# Fitting a nanobody to an oyster sulfhydryl light chain

How can one binder satisfy a surface that mixes oily side chains with charges of both signs? Burying nonpolar groups is usually favorable, but burying polar ones costs them their water. That is the problem at this largely helical site on the sulfhydryl light chain from oysters (Ostreidae).

Target sequence: MANKLVKTEAAWEKFFEKADVNSDGSVSIDELKHILTVEYNQKLSDREIAEMFRDIDKNGDGQITKEEFLSEMMKTERKTAVKEAFQKIDKSGDGKLQKAEVAAAMRDIGHFTEEEIDKMIKKADKNNDGVIDLEEFEKEVY

Starting nanobody: EVQLVESGGGVVQPGGSLRLSCVASRINFLLHTMAWYRQTPGNQRDWLATINFPLDTDYADSVKGRFTVSRDNAKNTVYLQMNSLRPEDTALYYCRDFNKDYWGQGTLVTVSS

Computed backbone of the complex, before any changes:
């Protein structure tokens, strides 16, 4: 079964490949404007395009590599997937989960190695009481 | 200033329908992940539905099949179509932009006979 993150990443990758018209592995602001205007029929101002581009082009060099693009886009998608998964297992609705429940949910999401899961949980359970607050987890580990 | 403004809340009988709107100003959310939440008194906000580019949607089990999220990019607006409403759907409904972590002020939905 494909999970949501795998499908979402594939969709963003397809978007990047379309934007990268010359297939050089990076996207300029002009290429971003072109794909949004032509393929997605969006009438965006130069300011709006520049803001979108700047949000992704963190080093400010005027080019967005595929790796930079996917990394930035998938931060939000991973955050939303974690939120959605935790709500499904948080039966009390108080936003507090046992460490083992958090680990199991993260394995089920995918896109996290066991090392990443252990590190994130350890960082979030700073008082070592075995209870993870969802809001704290979001702010401090990713 | 950036704002998300929800509207369309109101009072409706069980089995009824409402369509909520969330209009974003001063930002463009085309490439953002947008979501709907709801909150009852004394509880945390519960996630309901998510929509991201390119129109990938997901729903909480409690609303799947009854609620539909959509958007109109030309109007910078996200919608929540709520059908087959139940008294337990009574809540304050919020729009969220996950990329910028913005929240709207909420719109109240009351389902009662």
């Amino acid at each position: 079964m494909a999970n949501k993150l795998v499908k979402t990443e594939a969709a963003w990758e397809k978007f990047f490949e379309k934007a990268d018209v010359n297939s050089d592995g990076s996207v300029s602001i002009d290429e971003l404007k072109h794909i949004l205007t032509v393929e997605y029929n969006q009438k965006l101002s130069d300011r709006e395009i520049a803001e979108m581009f700047r949000d992704i082009d963190k080093n400010g060099d005027g080019q967005i590599t595929k790796e930079e693009f996917l990394s930035e886009m998938m931060k939000t998608e991973r955050k939303t997937a974690v939120k959605e998964a935790f709500q499904k297992i948080d039966k009390s609705g108080d936003g507090k989960l046992q460490k083992a429940e958090v680990a199991a949910a993260m394995r089920d999401i995918g896109h996290f190695t066991e090392e990443e899961i252990d590190k994130m949980i350890k960082k979030a359970d700073k008082n070592n009481d075995g209870v993870i607050d969802l809001e704290e987890f979001e702010k401090e580990v990713y | 200033e950036v704002q998300l403004v929800e509207s369309g809340g109101g009072v409706v009988q069980p089995g009824g329908s409402l369509r909520l709107s969330c209009v974003a100003s001063r930002i463009n959310f085309l490439l953002h992940t947008m979501a709907w939440y709801r909150q009852t008194p004394g509880n945390q906000r519960d996630w309901l539905a998510t929509i991201n580019f390119p129109l990938d949607t997901d729903y909480a089990d409690s609303v799947k099949g009854r609620f539909t999220v959509s958007r109109d990019n030309a109007k910078n607006t996200v919608y929540l179509q709520m059908n087959s409403l139940r008294p337990e759907d009574t809540a304050l409904y919020y729009c969220r932009d996950f990329n910028k972590d913005y929240w709207g002020q909420g719109t109240l939905v009351t389902v009662s006979s």

All structures and changes in binding are computed, and none has been checked by experiment. Residues are numbered sequentially along each chain, without an antibody numbering scheme. Each variant mutates the running best, initially the starting nanobody, and is compared with it.

## T33I

What happens when the binder's Thr33, in CDR1, becomes isoleucine?

Result: Predicted binding is about the same, and the mutation is not kept. Thr33 hydrogen-bonds to the target's Glu77, whereas isoleucine rests against Thr76 and Glu77 in a shifted pose. The new packing may offset the lost bond.

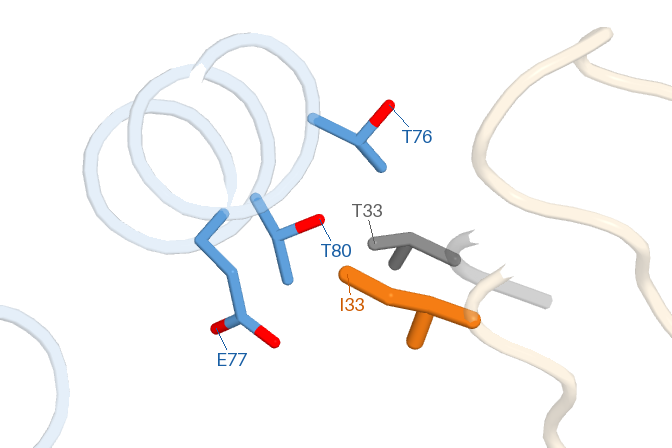
T33I beside Thr76, Glu77 and Thr80, with the old side chain gray, the new one orange and target residues blue. Dashes in these pictures mark polar contacts in a single prediction; the description keeps to bonds found in a majority of the models.

## N28I

How does isoleucine fare in place of the binder's Asn28, in CDR1?

Result: Predicted binding is weaker, so asparagine stays. Asn28 lies against the target's Met52, a seemingly suitable neighbor for isoleucine. The variant cannot be placed reliably on the target, however, so contacts cannot explain the loss.

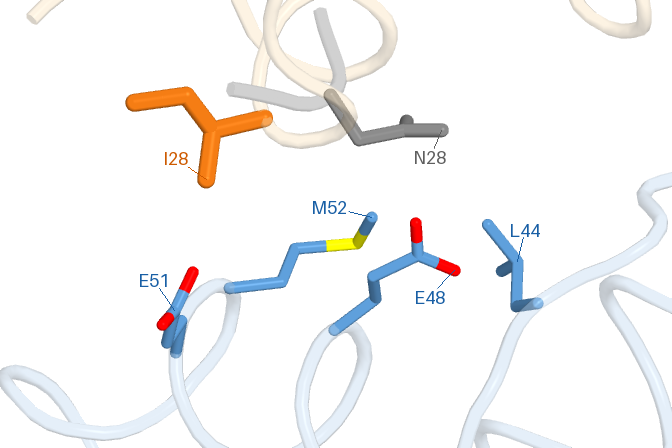
N28I near the target's Leu44, Glu48, Glu51 and Met52.

## L31P and F98A

What follows from putting proline at CDR1 position 31 and alanine at CDR3 position 98?

Result: Predicted binding is far weaker, and both mutations are dropped. The binder's Leu31 originally touches the target's Trp12 and Met52, while its Phe98 meets Thr76, Lys79 and Thr80. The variant's pose is uncertain. Proline may distort CDR1 and alanine removes a large surface, but their effects cannot be separated.

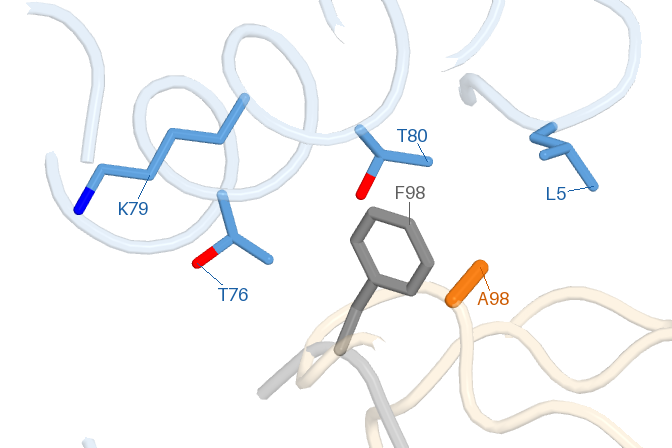
F98A near the target's Leu5, Thr76, Lys79 and Thr80.

## L31F and P54F

What does phenylalanine do at both position 31 in CDR1 and position 54 in CDR2?

Result: Predicted binding is stronger, and this variant becomes the running best. Phe31 keeps leucine's contacts with the target's Trp12 and Met52 and adds Leu36, Phe53 and Met73. Where Pro54 meets only the target's Ala11, Phe54 also reaches Trp12, Phe15 and Tyr40. Both rings plausibly bury more nonpolar surface, though this variant cannot divide the credit.

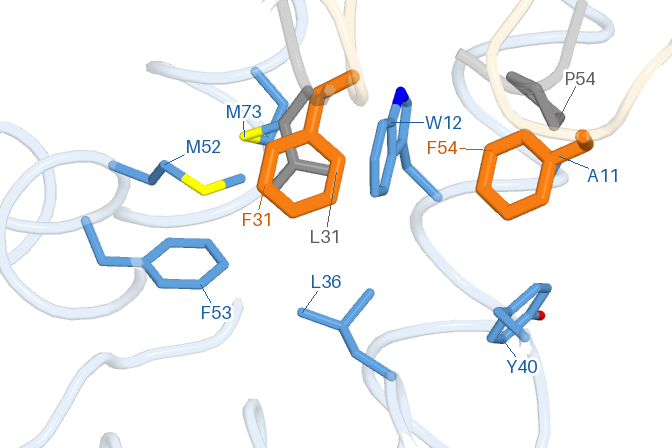
L31F and P54F among the target's Ala11, Trp12, Leu36, Tyr40, Met52, Phe53 and Met73.

## D101N

Does it matter if the binder's Asp101, in CDR3, becomes neutral asparagine?

Result: Predicted binding hardly changes, and Asp101 stays. Its salt bridge to the target's Lys83 disappears, and asparagine finds no lasting partner. The bridge apparently contributes little, as is common when water competes for the charges.

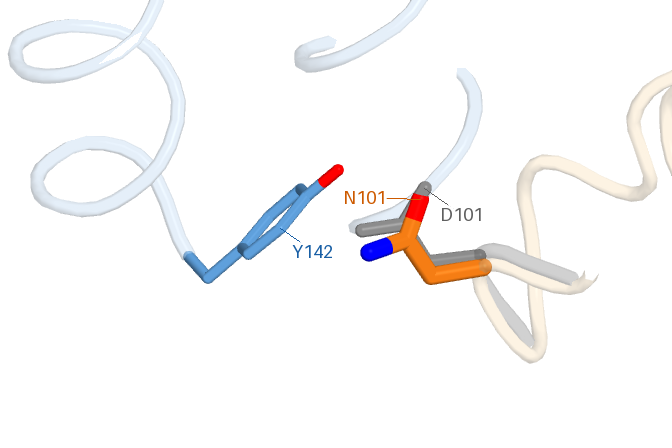
D101N near the target's Tyr142, with the old binder laid onto the new pose.

## D56F

What is the effect of exchanging the binder's Asp56, in CDR2, for phenylalanine?

Result: The variant has stronger predicted binding and takes over as the running best. Asp56 only grazes the target's Ala11, but Phe56 lies along Lys4, Lys7, Thr8 and Ala11. Lysine has a long hydrocarbon stem, which probably helps this stretch of helix suit a ring.

Elsewhere, the binder's Thr33 and Trp47 gain packing with the target's Thr80 and Gln87, respectively, and its Thr50 hydrogen-bonds to Glu84. Its Asn99 and Asp101 lose their polar links to Thr76 and Lys83.

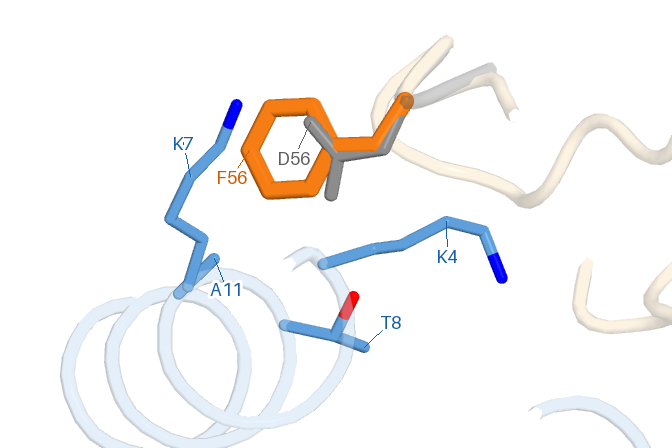
D56F beside the target's Lys4, Lys7, Thr8 and Ala11, with the old binder laid onto the new pose.

## F31Y and T50H

How does the binder respond to tyrosine at CDR1 position 31 and histidine at CDR2 position 50?

Result: Predicted binding is weaker, and neither mutation is kept. Phe31 now sits among the target's Trp12, Phe15, Leu32, Leu36, Met52, Ile56 and Met73. Tyr31 retains only the methionines and hydrogen-bonds to Asp55, suggesting that its hydroxyl draws the ring away from the oily pocket. His50 trades threonine's hydrogen bond to the target's Glu84 for contact with Thr80, so either mutation could be responsible.

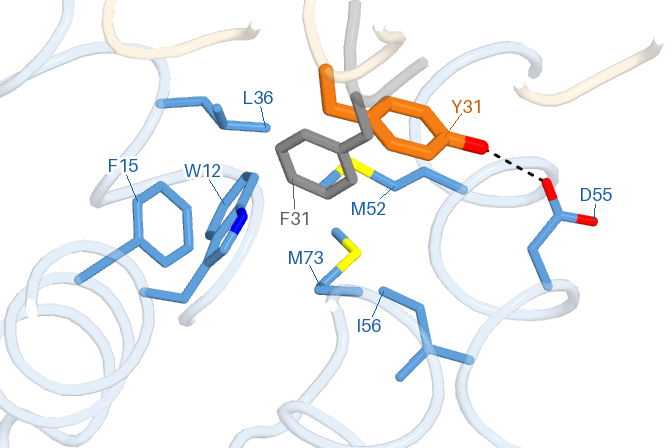
F31Y among the target's Trp12, Phe15, Leu36, Met52, Asp55, Ile56 and Met73.

## L30I and D58N

What comes of isoleucine at CDR1 position 30 together with asparagine at CDR2 position 58?

Result: Predicted binding stays level, leaving the running best unchanged. Ile30 keeps leucine's contact with the target's Gln42 but loses Leu36 and Met52. Asp58 sits near the like-charged Glu84 of the target and forms a salt bridge with Lys88, while Asn58 hydrogen-bonds to both. Relieved repulsion may balance poorer packing, or both effects may be small.

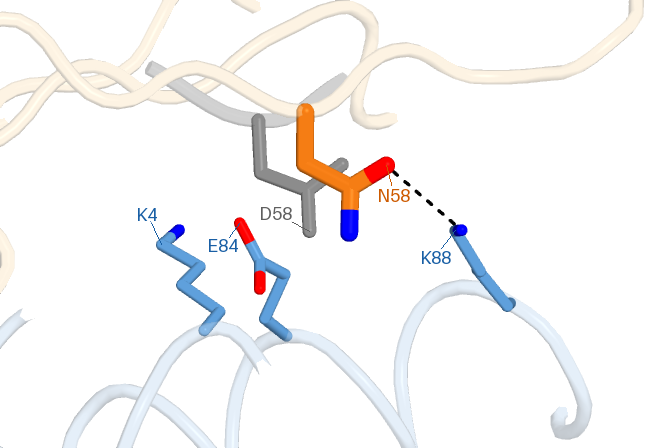
D58N near the target's Lys4, Glu84 and Lys88.

## F98N

What happens when the binder's Phe98, in CDR3, gives way to asparagine?

Result: Predicted binding is stronger, making this the new running best. The ring's packing against the target's Lys79, Thr80 and Lys83 is replaced by a hydrogen bond to Thr80. A small amide may suit this polar surface better. Other changes could contribute: the binder's Asn28 gains a hydrogen bond to the target's Glu48, while its Thr33 loses packing on Thr80 and its Asp58 loses the bridge to Lys88.

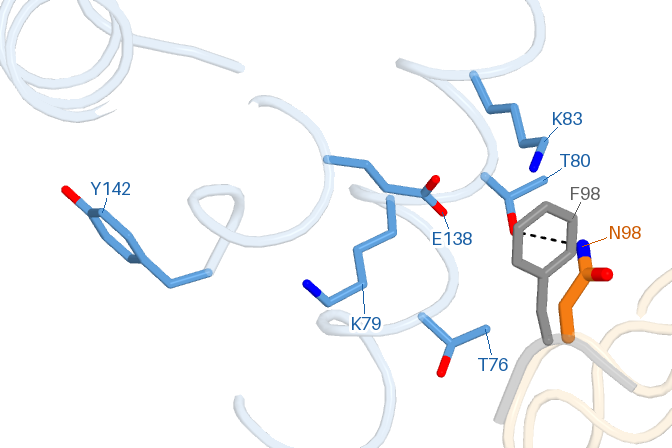
F98N near the target's Thr76, Lys79, Thr80 and Lys83.

## F31W and T33D

How do tryptophan at position 31 and aspartate at position 33 fare together in CDR1?

Result: Predicted binding weakens, so both are discarded. Of phenylalanine's pocket contacts, Trp31 keeps only the target's Met52 and Met73, perhaps because it is too bulky to settle in. Asp33 forms a salt bridge with the target's Lys4, but puts negative charge beside Glu77, threonine's former hydrogen-bond partner. Poor fit, repulsion or both could explain the loss.

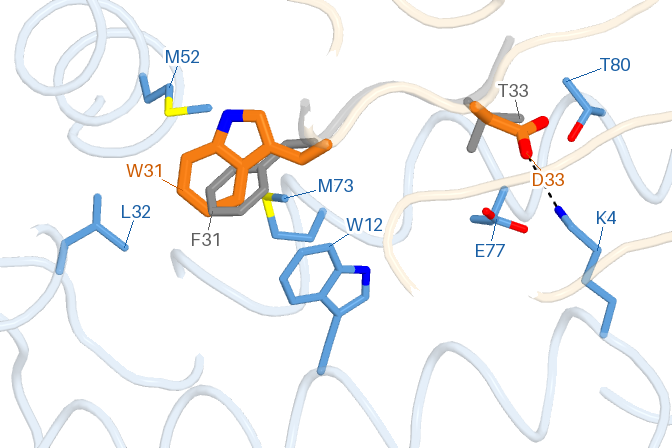
F31W and T33D among the target's Lys4, Trp12, Leu32, Met52, Met73, Glu77 and Thr80.

## F54P and F56A

What if CDR2 returns to proline at position 54 and takes alanine at position 56?

Result: The variant's predicted binding is much weaker, and both phenylalanines stay. Pro54 still touches the target's Ala11 and Trp12, as Phe54 does in the running best. Ala56 keeps Thr8 but no longer reaches Lys4, Lys7 or Ala11. The binder's hydrogen bonds from Asn28 to Glu48 and from Thr50 to Glu84 also go. Removing both rings probably leaves much of this helix uncovered.

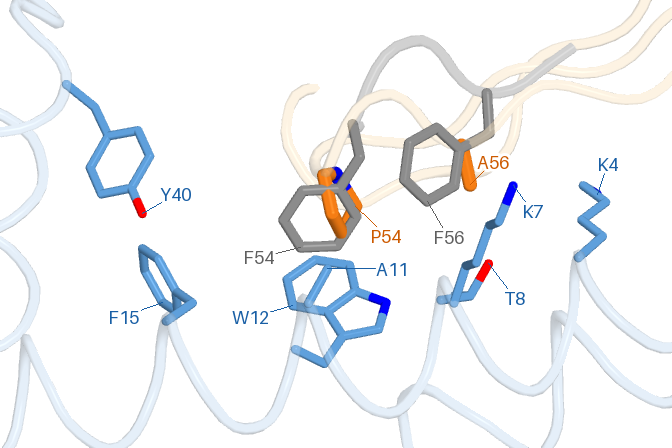
F54P and F56A beside the target's Lys4, Lys7, Thr8, Ala11, Trp12, Phe15 and Tyr40.

## D58I

How does the binder take to isoleucine in place of Asp58, in CDR2?

Result: There is no clear change in predicted binding, and aspartate stays. Isoleucine removes the like-charge pairing with the target's Glu84 and lies against Lys4 and Glu84. Together with the asparagine variant, this suggests that the repulsion costs little.

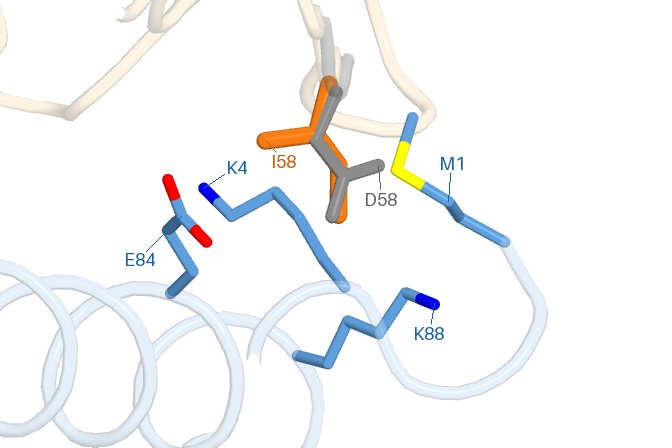
D58I near the target's Met1, Lys4, Glu84 and Lys88.

## T57E

What does glutamate do in place of the binder's Thr57, in CDR2?

Result: Predicted binding is essentially unchanged, and the mutation is set aside. Threonine brushes the target's Met1 and Lys4, and glutamate brushes only Lys4, forming no salt bridge. The position seems too peripheral for its charge to matter.

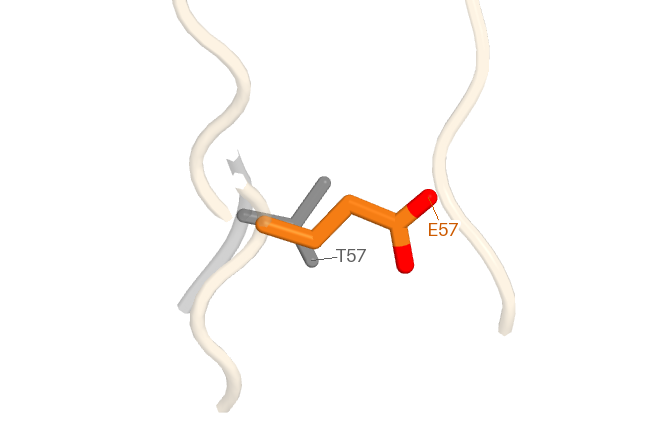
T57E, with no target residue close enough to be drawn.

## F31I

What happens when the binder's Phe31, in CDR1, becomes isoleucine?

Result: The two designs have similar predicted binding, so Phe31 remains. Isoleucine keeps the target's Trp12, Met52 and Met73 and adds its Phe53, while losing Phe15, Leu32, Leu36 and Ile56. The pocket appears to accept a branched hydrocarbon as well as a ring. This hints that Phe54 supplies much of the earlier gain from L31F and P54F.

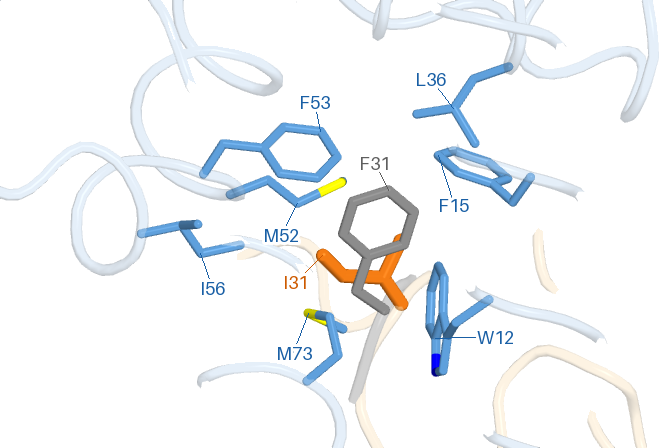
F31I among the target's Trp12, Phe15, Leu36, Met52, Phe53, Ile56 and Met73.

## N99G and K100E

How does CDR3 fare with glycine at position 99 and glutamate at position 100?

Result: Weaker binding is predicted, and the running best stands. Gly99 keeps little of asparagine's contact with the target's Thr76. Glu100 loses lysine's salt bridge to the target's Asp55 and finds no steady replacement. Charge reversal is a plausible cause, but glycine may also loosen the loop.

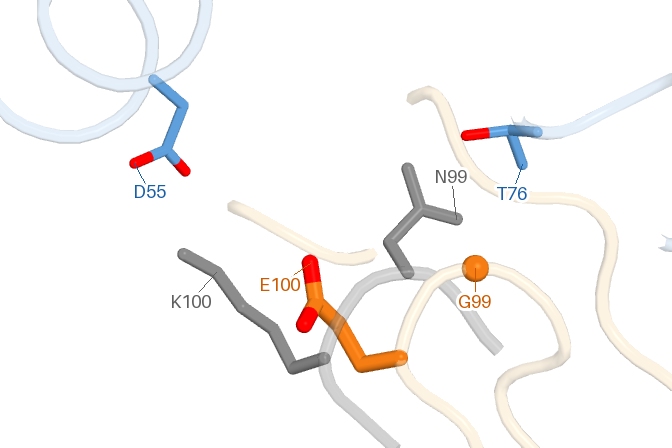
N99G and K100E near the target's Asp55 and Thr76.

## F54L

What is the effect of leucine in place of the binder's Phe54, in CDR2?

Result: Predicted binding is weaker, so phenylalanine is retained. Both side chains touch the target's Ala11 and Trp12, so their partners alone do not explain the difference. A flat ring may cover that surface more fully. Hydrogen bonds also rearrange: the binder's Asn28 and Thr33 lose theirs, its Asn52 switches from the target's Thr8 to Glu77, and its Asn99 gains one to Thr76.

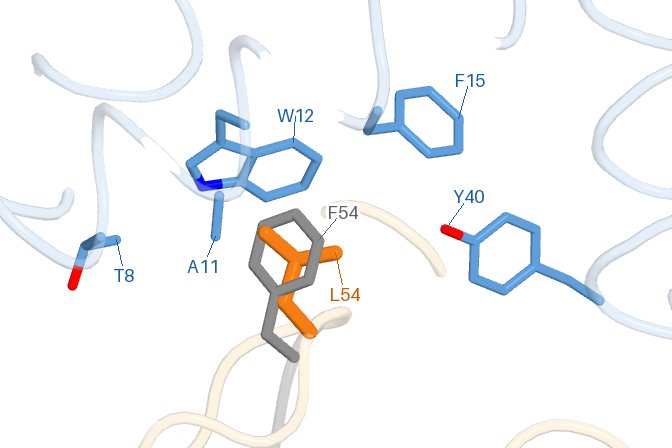
F54L beside the target's Thr8, Ala11, Trp12, Phe15 and Tyr40.

## The overall best design

The best design carries L31F, P54F, D56F and F98N. Its predicted binding is far stronger than that of the starting nanobody, and its interface is modelled with confidence.

Final sequence: EVQLVESGGGVVQPGGSLRLSCVASRINFLFHTMAWYRQTPGNQRDWLATINFFLFTDYADSVKGRFTVSRDNAKNTVYLQMNSLRPEDTALYYCRDNNKDYWGQGTLVTVSS

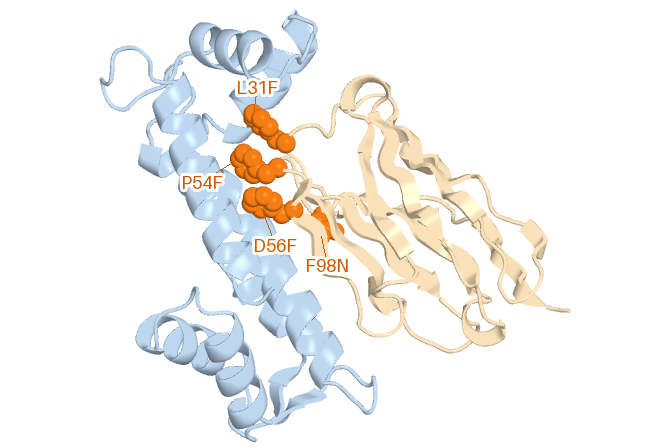
The whole final complex, with the target pale blue, the binder pale orange and side chains that differ from the start as orange spheres.

## What this target wants from a binder

The predictions favor a nonpolar core with polar partners around it. In CDR2, they favor phenylalanine at position 54, over the target's Ala11 and Trp12, and at position 56, along Lys4, Lys7, Thr8 and Ala11. Binder position 31 suits phenylalanine or isoleucine in the pocket around the target's Trp12, Met52 and Met73. The binder's Leu30 and Phe53 extend this core, though neither is tested alone.

Around the core, the predictions favor asparagine over phenylalanine at binder position 98, facing the target's Thr80, and over isoleucine at position 28. They also support keeping the binder's Thr50 and Lys100, opposite Glu84 and Asp55, although that evidence comes from paired mutations. Binder positions 57, 58 and 101 tolerate the changes tried, and position 33 accepts isoleucine.

The clearest thing to avoid is shrinking the CDR2 rings. Proline, tyrosine or tryptophan at binder position 31, and negative charge facing the target's Glu77 or Asp55, also accompany weaker predicted binding, though always alongside a second mutation.